# Substitutions at the interface of a nanobody and a nucleotidyltransferase domain

A tryptophan on a helix was the most distinctive residue of the binding site on the target, a nucleotidyltransferase domain-containing protein from Mammaliicoccus sciuri. The site also included a group of phenylalanines on strands, a pair of adjacent acidic residues and several arginines and lysines. All structures and outcomes described here were computed rather than measured, and real binding may differ.

Target sequence: MEKYKKMIEQFIFDNDEILAAYYGGSIARNDSDSYSDIDLRLVVNEQTYKDKLLSKFTDSFENILFIEDKTNIFSVFHLDDLFKIDVFAFYKDELTPNIWLSNIDIIKDKDKFLSQIKRQSDKTVTISPARIAYIRNKYLAYLIETYKREKEKSFIMLITPSI

Starting nanobody (VHH): QVQLVESGGGLVQPGGSLRLSCAASGSIFDFLLIGWYRQAPGEQRESVASMTGNGRKYYADSVKGRFTISRDNAKNTVALQMNSLKPEDTAVYYCHALRDTEDGLQHYWGQGTQVTVSS

Predicted complex (target, then binder):
């Protein structure tokens, strides 16, 4: 996990057309494990050809097992250690305040663009009984999956070496 | 949790037109991206046209000028108008949506609708 975060962060800072960037998902929640996906979002200037930038990003990885999806806007690819990278590119006007931006891990933030949208997103969060139930159920499902993985790792270590 | 239902596929002669429609079970404004993929037999699935929540449109080079993506906010649908159809456009067409969630980016797919362009 950490080696890929270092590589991603180096790429982001080496490319000035990337105005801002953040992680979502389990990295943003600070609950990632060795099997967690990397959910990366890039904010780019309007002169950027997103498909060329995404190809340059993908090509910076030497250990791609396969590419699941490659589009003009996002890419999904899998590394030979089974990490999945899901990267999406925004122009600034494509990113508006929303509830998902209240919990993000900011990597780069030129002119505080993401910080301002995050503040606006924090003010628009609506909590309902249905929303609470959804969050609770997703959390319970996560705990169950974590428990199952712990049990499977222990069994595999008893009968076979770790890869 | 999110359901996408395609309609409007069929058989058409080269040079003909079809209009695909995708009905979504949630507000289409809540998606980062909604649009259309296609898959021909033995081929990898490819993006055809996409629209972001703010209405910006993206097209594959092979369909630019022939295909138009649009949305109907009242019906909560996304449509693909396909003009000047070629045999190479023959594929199963899938509605696709991408949503941000607490679990990261989530992809949703419809069941697909067949488009056949044949003389």
């Amino acid at each position: 996990m950490e080696k890929y975060k270092k590589m991603i962060e180096q790429f982001i800072f080496d490319n000035d057309e990337i105005l801002a960037a953040y992680y979502g998902g389990s990295i943003a929640r600070n609950d990632s494990d060795s099997y967690s996906d990397i959910d990366l979002r890039l904010v780019v200037n309007e002169q950027t050809y997103k498909d060329k930038l995404l190809s340059k990003f993908t090509d910076s990885f030497e250990n791609i097992l396969f590419i699941e999806d490659k589009t003009n806007i996002f890419s999904v690819f899998h590394l030979d250690d089974l990490f999945k990278i899901d990267v999406f590119a925004f122009y600034k006007d494509e990113l508006t305040p929303n509830i998902w931006l209240s919990n993000i891990d900011i990597i780069k933030d030129k002119d505080k663009f993401l910080s301002q949208i995050k503040r606006q997103s924090d003010k628009t969060v609506t909590i309902s009984p249905a929303r609470i139930a959804y969050i609770r159920n997703k959390y319970l499902a996560y705990l169950i999956e974590t428990y199952k993985r712990e049990k499977e790792k222990s069994f595999i270590m008893l009968i076979t070496p770790s890869i | 949790q999110v359901q996408l239902v395609e309609s409007g596929g069929g058989l058409v002669q080269p040079g003909g037109s079809l209009r695909l429609s995708c009905a979504a079970s949630g507000s289409i404004f809540d998606f980062l991206l909604i649009g259309w993929y296609r898959q021909a037999p033995g081929e990898q699935r490819e993006s055809v046209a996409s629209m972001t929540g703010n209405g910006r449109k993206y097209y594959a080079d092979s369909v630019k000028g022939r295909f138009t993506i649009s949305r109907d906010n009242a019906k909560n649908t996304v449509a693909l108008q396909m003009n000047s159809l070629k045999p190479e456009d023959t594929a199963v067409y899938y509605c696709h949506a991408l949503r941000d969630t607490e679990d990261g980016l989530q992809h949703y797919w419809g069941q697909g609708t067949q488009v056949t362009v044949s003389s």

Residues are numbered sequentially along each chain, not by an antibody scheme. Initially, binder L32 and L33 (CDR1) and H96, L98 and H107 (CDR3) covered a hydrophobic patch formed by target I73, F74, F88 and F90. CDR2 faced target D93 and E94, while the tip of CDR3 reached target R29, R41 and W100. Each variant was built on and compared with the reference, meaning the best design up to that point.

## R56Y+H96E

The R56Y+H96E variant's predicted grip on the target was far looser than that of the starting design. Binder R56 had formed salt bridges with target D93 and E94, and binder H96 had rested against target F74. The variant could not be placed reliably, but removing a complementary charge and setting a carboxylate beside an aromatic ring were both plausible costs.

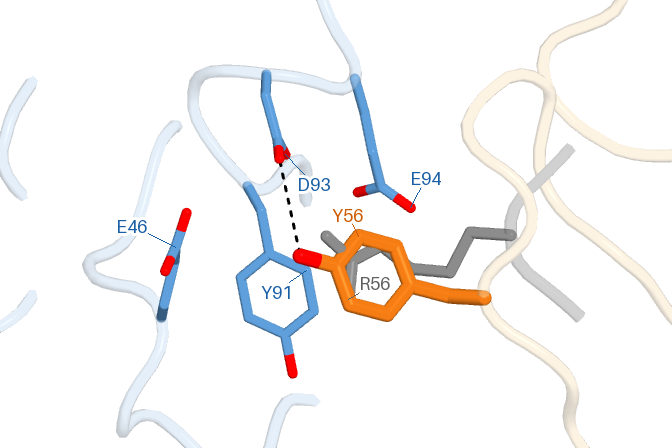
R56Y is shown with the old side chain in gray, the new one in orange and target E46, Y91, D93 and E94 in blue. In every panel, a dashed line is a polar contact in that particular model; some don't hold up in repeat predictions, and the text doesn't count them.

## Y58M+H96Y

Bearing Y58M+H96Y, the binder was predicted to bind much less strongly. Binder Y58 had hydrogen-bonded to target K50 and E94 and leaned on target I73, whereas methionine, which lacks the hydroxyl and ring, found no stable partner. Binder Y96 still met target F74, but the nanobody shifted and its R56 lost the salt bridge to target E94.

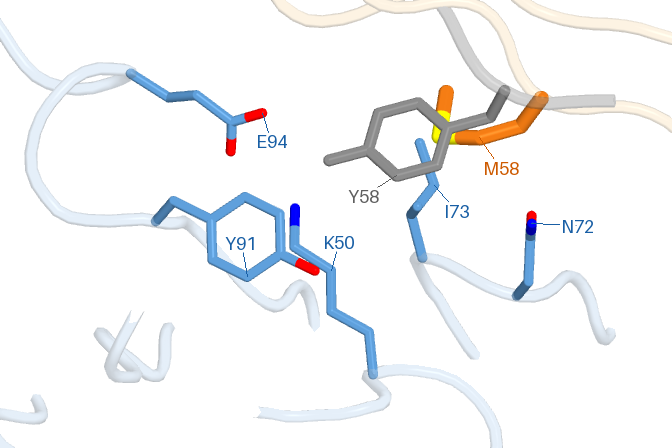
Y58M is shown with target K50, I73, Y91 and E94.

## Y58G+L105T+H107R

Here Y58G+L105T+H107R sharply lowered predicted binding, and no dependable complex emerged. Glycine removed the binder's Y58 side chain altogether. The other substitutions replaced a leucine lying against target R41 and D86 and a histidine contacting target F74 and D86, so no single cause could be assigned.

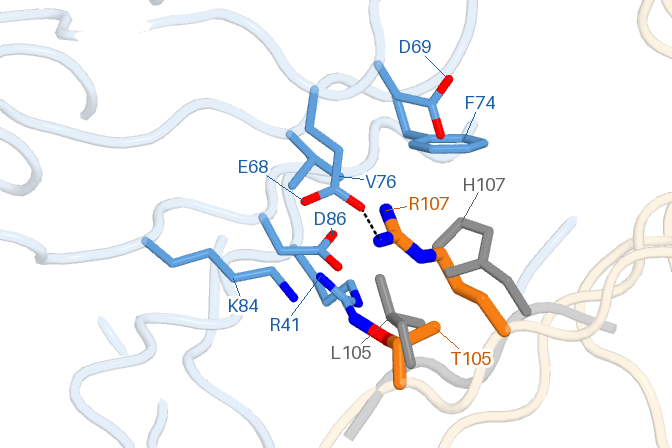
H107R and L105T are shown with target R41, F74 and D86.

## D100E+T101G

The modelled grip of D100E+T101G was tighter, and this variant became the reference. The longer binder E100 kept the salt bridge to target R41 and the packing against target W100, though not the backbone hydrogen bond to it. Binder position 101 only grazed that tryptophan before and after. Hydrogen bonds from binder L105 to target D39 and from binder H107 to target D86 also disappeared, so the contacts did not explain the gain.

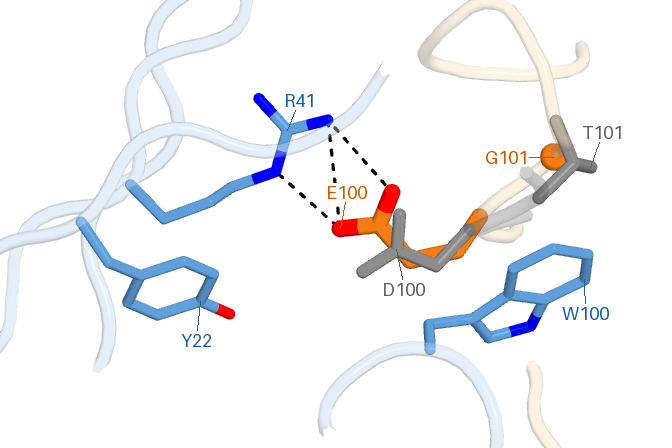
D100E and T101G are shown with target Y22, R41 and W100.

## L33Q+N54H+E100W+G104W

With L33Q+N54H+E100W+G104W, the binder was expected to bind far less strongly, and its position was uncertain. The substitutions put a polar group where binder L33 had covered the hydrophobic patch, replaced the asparagine bonded to the backbone of target D93 and removed the charge paired with target R41. The added tryptophans may also have crowded CDR3.

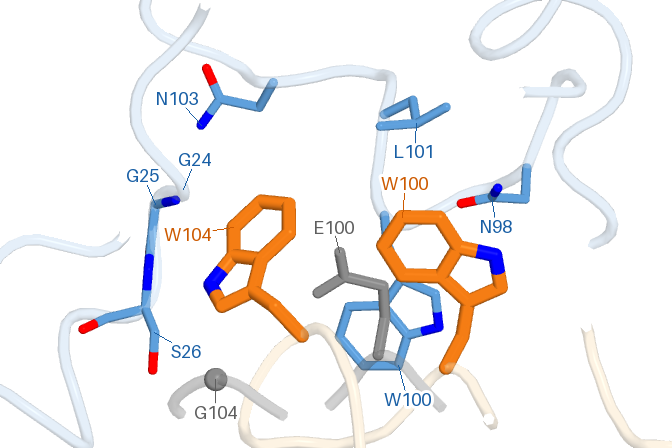
Binder E100W and G104W are shown with target G25, N98 and W100.

## T52D+L105I

T52D+L105I greatly lowered computed binding and left no trustworthy arrangement of the complex. Binder T52 had lain against target E94, where an aspartate would probably be repelled. Binder L105 had contacted target R41, F74 and D86, and isoleucine, which branches nearer the backbone, may have fitted that space less well.

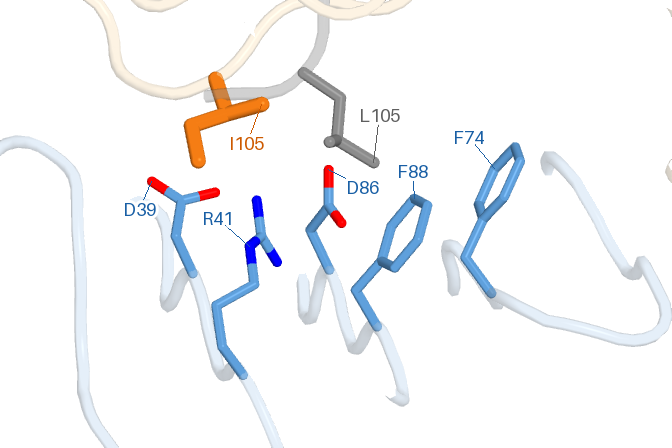
L105I is shown with target R41, F74, D86 and F88.

## E100Q+G101S+E102P

The E100Q+G101S+E102P variant's predicted hold was looser than that of the reference. Binder Q100 lost the salt bridge to target R41, and binder P102 lost those to target R29 and R131 along with the contact with target Y134. Both still lay against target W100, which binder S101 only brushed. Losing acidic partners for these arginines was a plausible cost that nothing in this variant appeared to offset.

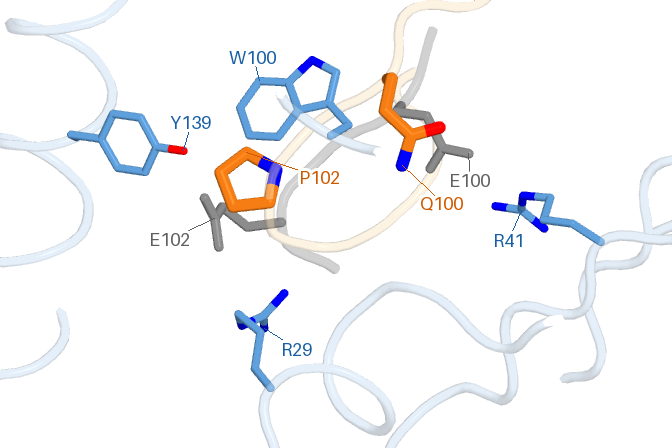
E102P and E100Q are shown with target R29, R41 and W100, with the old binder laid onto the new pose.

## T52A+R56V

Bearing T52A+R56V, the binder was modelled to bind less strongly. Binder R56 had paired with target E46, D93 and E94 and packed against target Y91, while binder T52 had rested on target E94. The shorter, nonpolar replacements scarcely reached that glutamate, suggesting that lost packing and lost charge pairing both contributed.

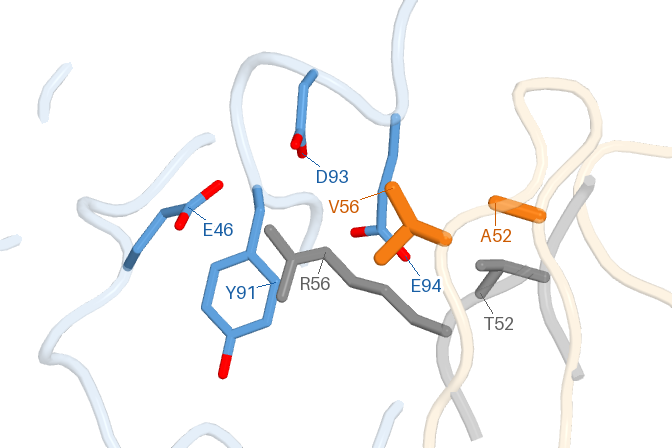
R56V and T52A are shown with target E46, Y91, D93 and E94.

## L105F+Q106E

Here L105F+Q106E kept predicted binding about steady, and the reference was retained. Binder F105 traded contact with target F74 for target F88, and binder E106 gained a salt bridge to target K138. Binder L32 and L98 both lost contact with target F88, which may have cancelled the gains.

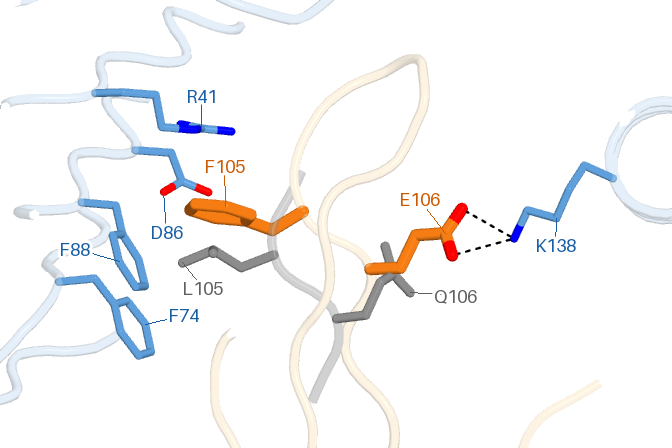
L105F and Q106E are shown with target R41, F74, F88 and K138.

## L33I+L98N+L105I

The computed grip of L33I+L98N+L105I was looser than before. Binder I33 preserved the leucine's contacts, but binder N98 and I105 both lost target F74, and framework Y37 lost its hydrogen bond to target D69. Poorer hydrophobic cover of target F74 may have outweighed new contacts from binder H107 to target D86 and F88.

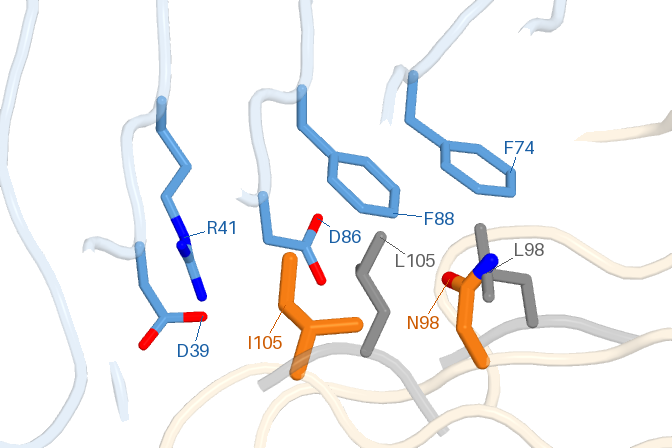
L105I and L98N are shown with target R41, F74, D86 and F88.

## D30S+L33F+Y58D+E102Q

Carrying D30S+L33F+Y58D+E102Q, the binder was predicted to bind far less strongly. Binder D58 brought a negative charge close to target E94, formerly the tyrosine's hydrogen-bond partner, and binder Q102 gave up the salt bridges to target R29 and R131. The nanobody moved, with its F33 leaving target I73 and F74 for target F90 and E94. Binder position 30 had no stable contact in either form.

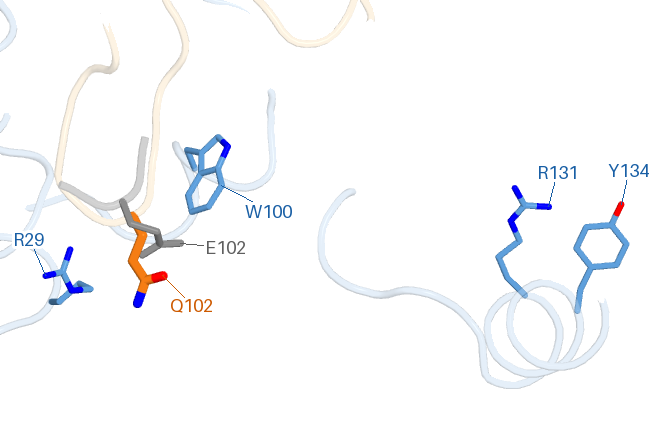
E102Q is shown with target R29, W100, R131 and Y134.

## L33E+T52N+N54R+G104N

L33E+T52N+N54R+G104N lowered modelled binding severely. Binder E33 retained only target I73 from the hydrophobic patch, which probably suited a charge poorly. Binder R54 lost the hydrogen bond to the backbone of target D93 and met target T96 instead, while the new asparagines made only glancing contacts. The nanobody shifted, separating its Y58 from target K50.

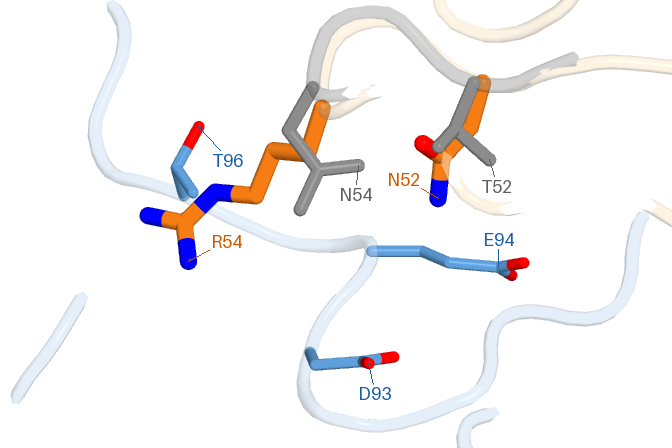
N54R and T52N are shown with target D93, E94 and T96, with the old binder laid onto the new pose.

## E100Q+E102P+L105F

The E100Q+E102P+L105F variant's expected grip was about as tight as that of the reference, which stayed in place. Salt bridges from binder positions 100 and 102 to target R29, R41 and R131 were lost. In a shifted pose, however, binder P102 reached target Y139 and L143, and binder F105 met target F88. This nonpolar packing may have supplied the compensation that E100Q+G101S+E102P lacked.

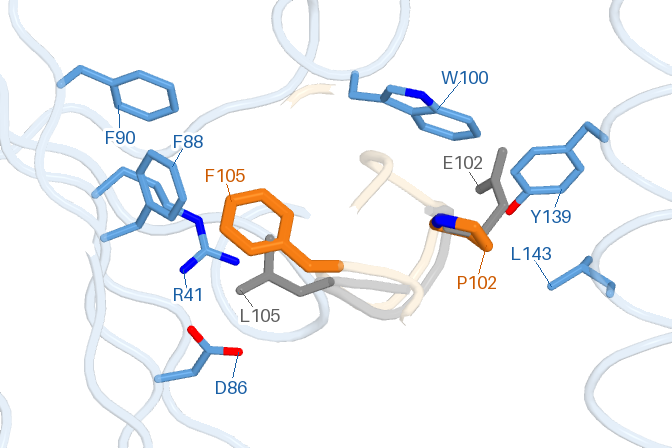
E102P and L105F are shown with target F88, W100, Y139 and L143, with the old binder laid onto the new pose.

## N54D+Y59S+E100R

Bearing N54D+Y59S+E100R, the binder was predicted to bind far less strongly and could not be positioned with any certainty. Binder N54 had contacted target D93 and E94, and binder E100 had paired with target R41, so both replacements probably brought like charges together. Binder Y59 had bonded to target N72 through the backbone, leaving the serine's effect unclear.

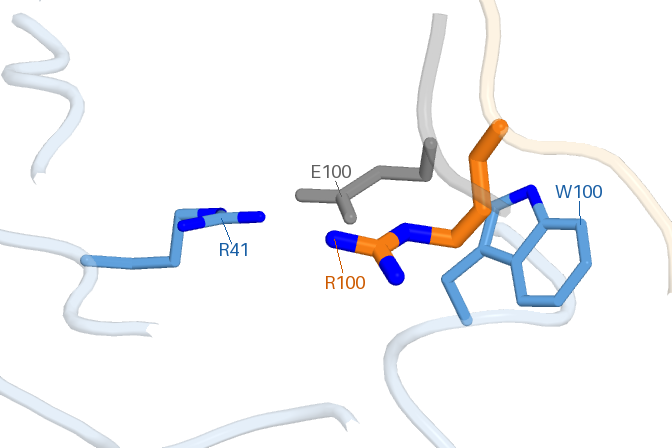
E100R is shown with target R41 and W100, with the variant laid onto the earlier design's pose.

## T52M+E102P+L105F

Here T52M+E102P+L105F raised predicted binding and became the reference. Where binder T52 had met only target E94, the long, flexible methionine also reached target I73, F88 and F90. Binder P102 gave up the glutamate's salt bridges but stayed against target W100, and binder F105 exchanged target F74 for target F88. Fuller cover of the hydrophobic patch was a likely benefit, although this variant also differed from E100Q+E102P+L105F in keeping binder E100.

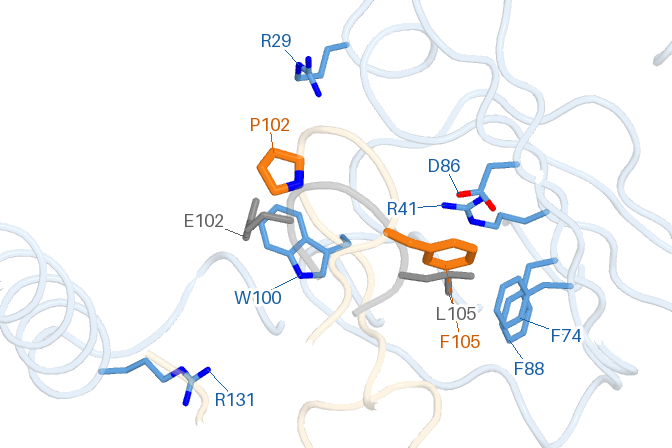
E102P and L105F are shown with target R29, R41, F88 and W100.

## G26Q+G53R+L98I+R99E

The G26Q+G53R+L98I+R99E variant's modelled grip was tighter than before, making it the new reference. Binder R99 had lacked a stable partner, whereas the glutamate formed a salt bridge with target K138 and a hydrogen bond with target Y134. Binder D30 also paired with target R131. These gains may have outweighed binder I98's loss of target F88 and the broken salt bridge from binder E100 to target R41. Binder Q26 and R53 only skimmed the target.

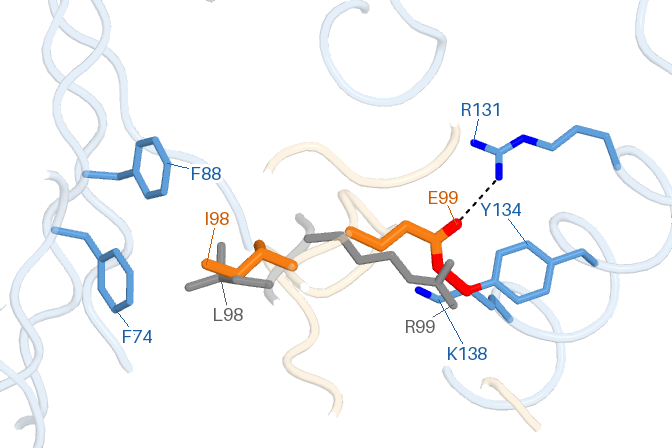
R99E and L98I are shown with target F74, F88, Y134 and K138.

## M52R+Q106T

With M52R+Q106T, the binder was expected to bind much less strongly. Binder R52 gained a salt bridge to target E94 and a hydrogen bond to the backbone of target A89, but left target F88 and F90. Binder N54 and R56 lost their bonds to target D93 and E94, respectively, suggesting that the arginine displaced its neighbours. Binder position 106 remained in marginal contact with target K138.

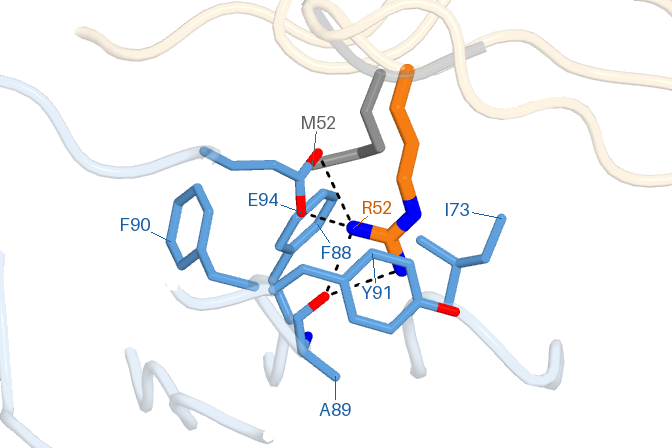
M52R is shown with target F88, A89, F90 and E94.

## The resulting design

The best design carried G26Q+T52M+G53R+L98I+R99E+D100E+T101G+E102P+L105F. Its interface was modelled with confidence, and its predicted binding was far stronger than at the start.

Final sequence: QVQLVESGGGLVQPGGSLRLSCAASQSIFDFLLIGWYRQAPGEQRESVASMMRNGRKYYADSVKGRFTISRDNAKNTVALQMNSLKPEDTAVYYCHAIEEGPDGFQHYWGQGTQVTVSS

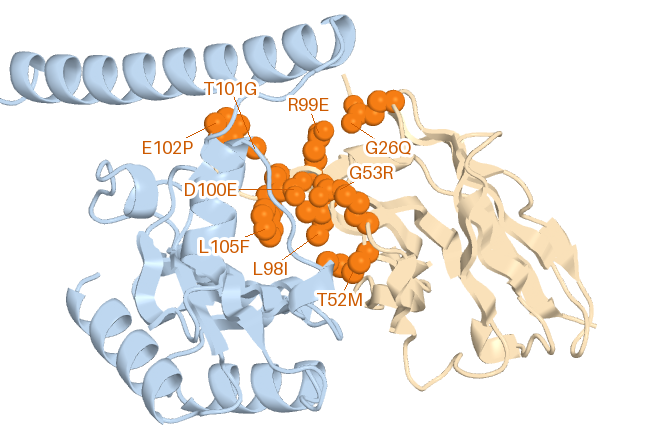
The whole final complex is shown with the target in pale blue, the binder in pale orange and the side chains that differ from the start as orange spheres.

## What the target wants from a binder

The predictions favored nonpolar cover of target I73, F74, F88 and F90, supplied by binder L32, L33, M52, I98 and F105. Around target D93 and E94, they favored binder N54 for hydrogen bonding, R56 for its positive charge and Y58 for its ring and hydroxyl. Along the target's helices, they favored acidic binder residues at 30, 99 and 103, facing target R131, K138 and R29, respectively, with binder E100 and P102 lying against target W100.

Because substitutions came in groups, individual costs remained inferences. On that basis, the predictions argued against polar side chains at binder 33 and 98, either charge at binder 52, acids at binder 54 and 58, and arginine or tryptophan at binder 100. Every variant that replaced binder N54, R56 or Y58 was predicted to bind less strongly.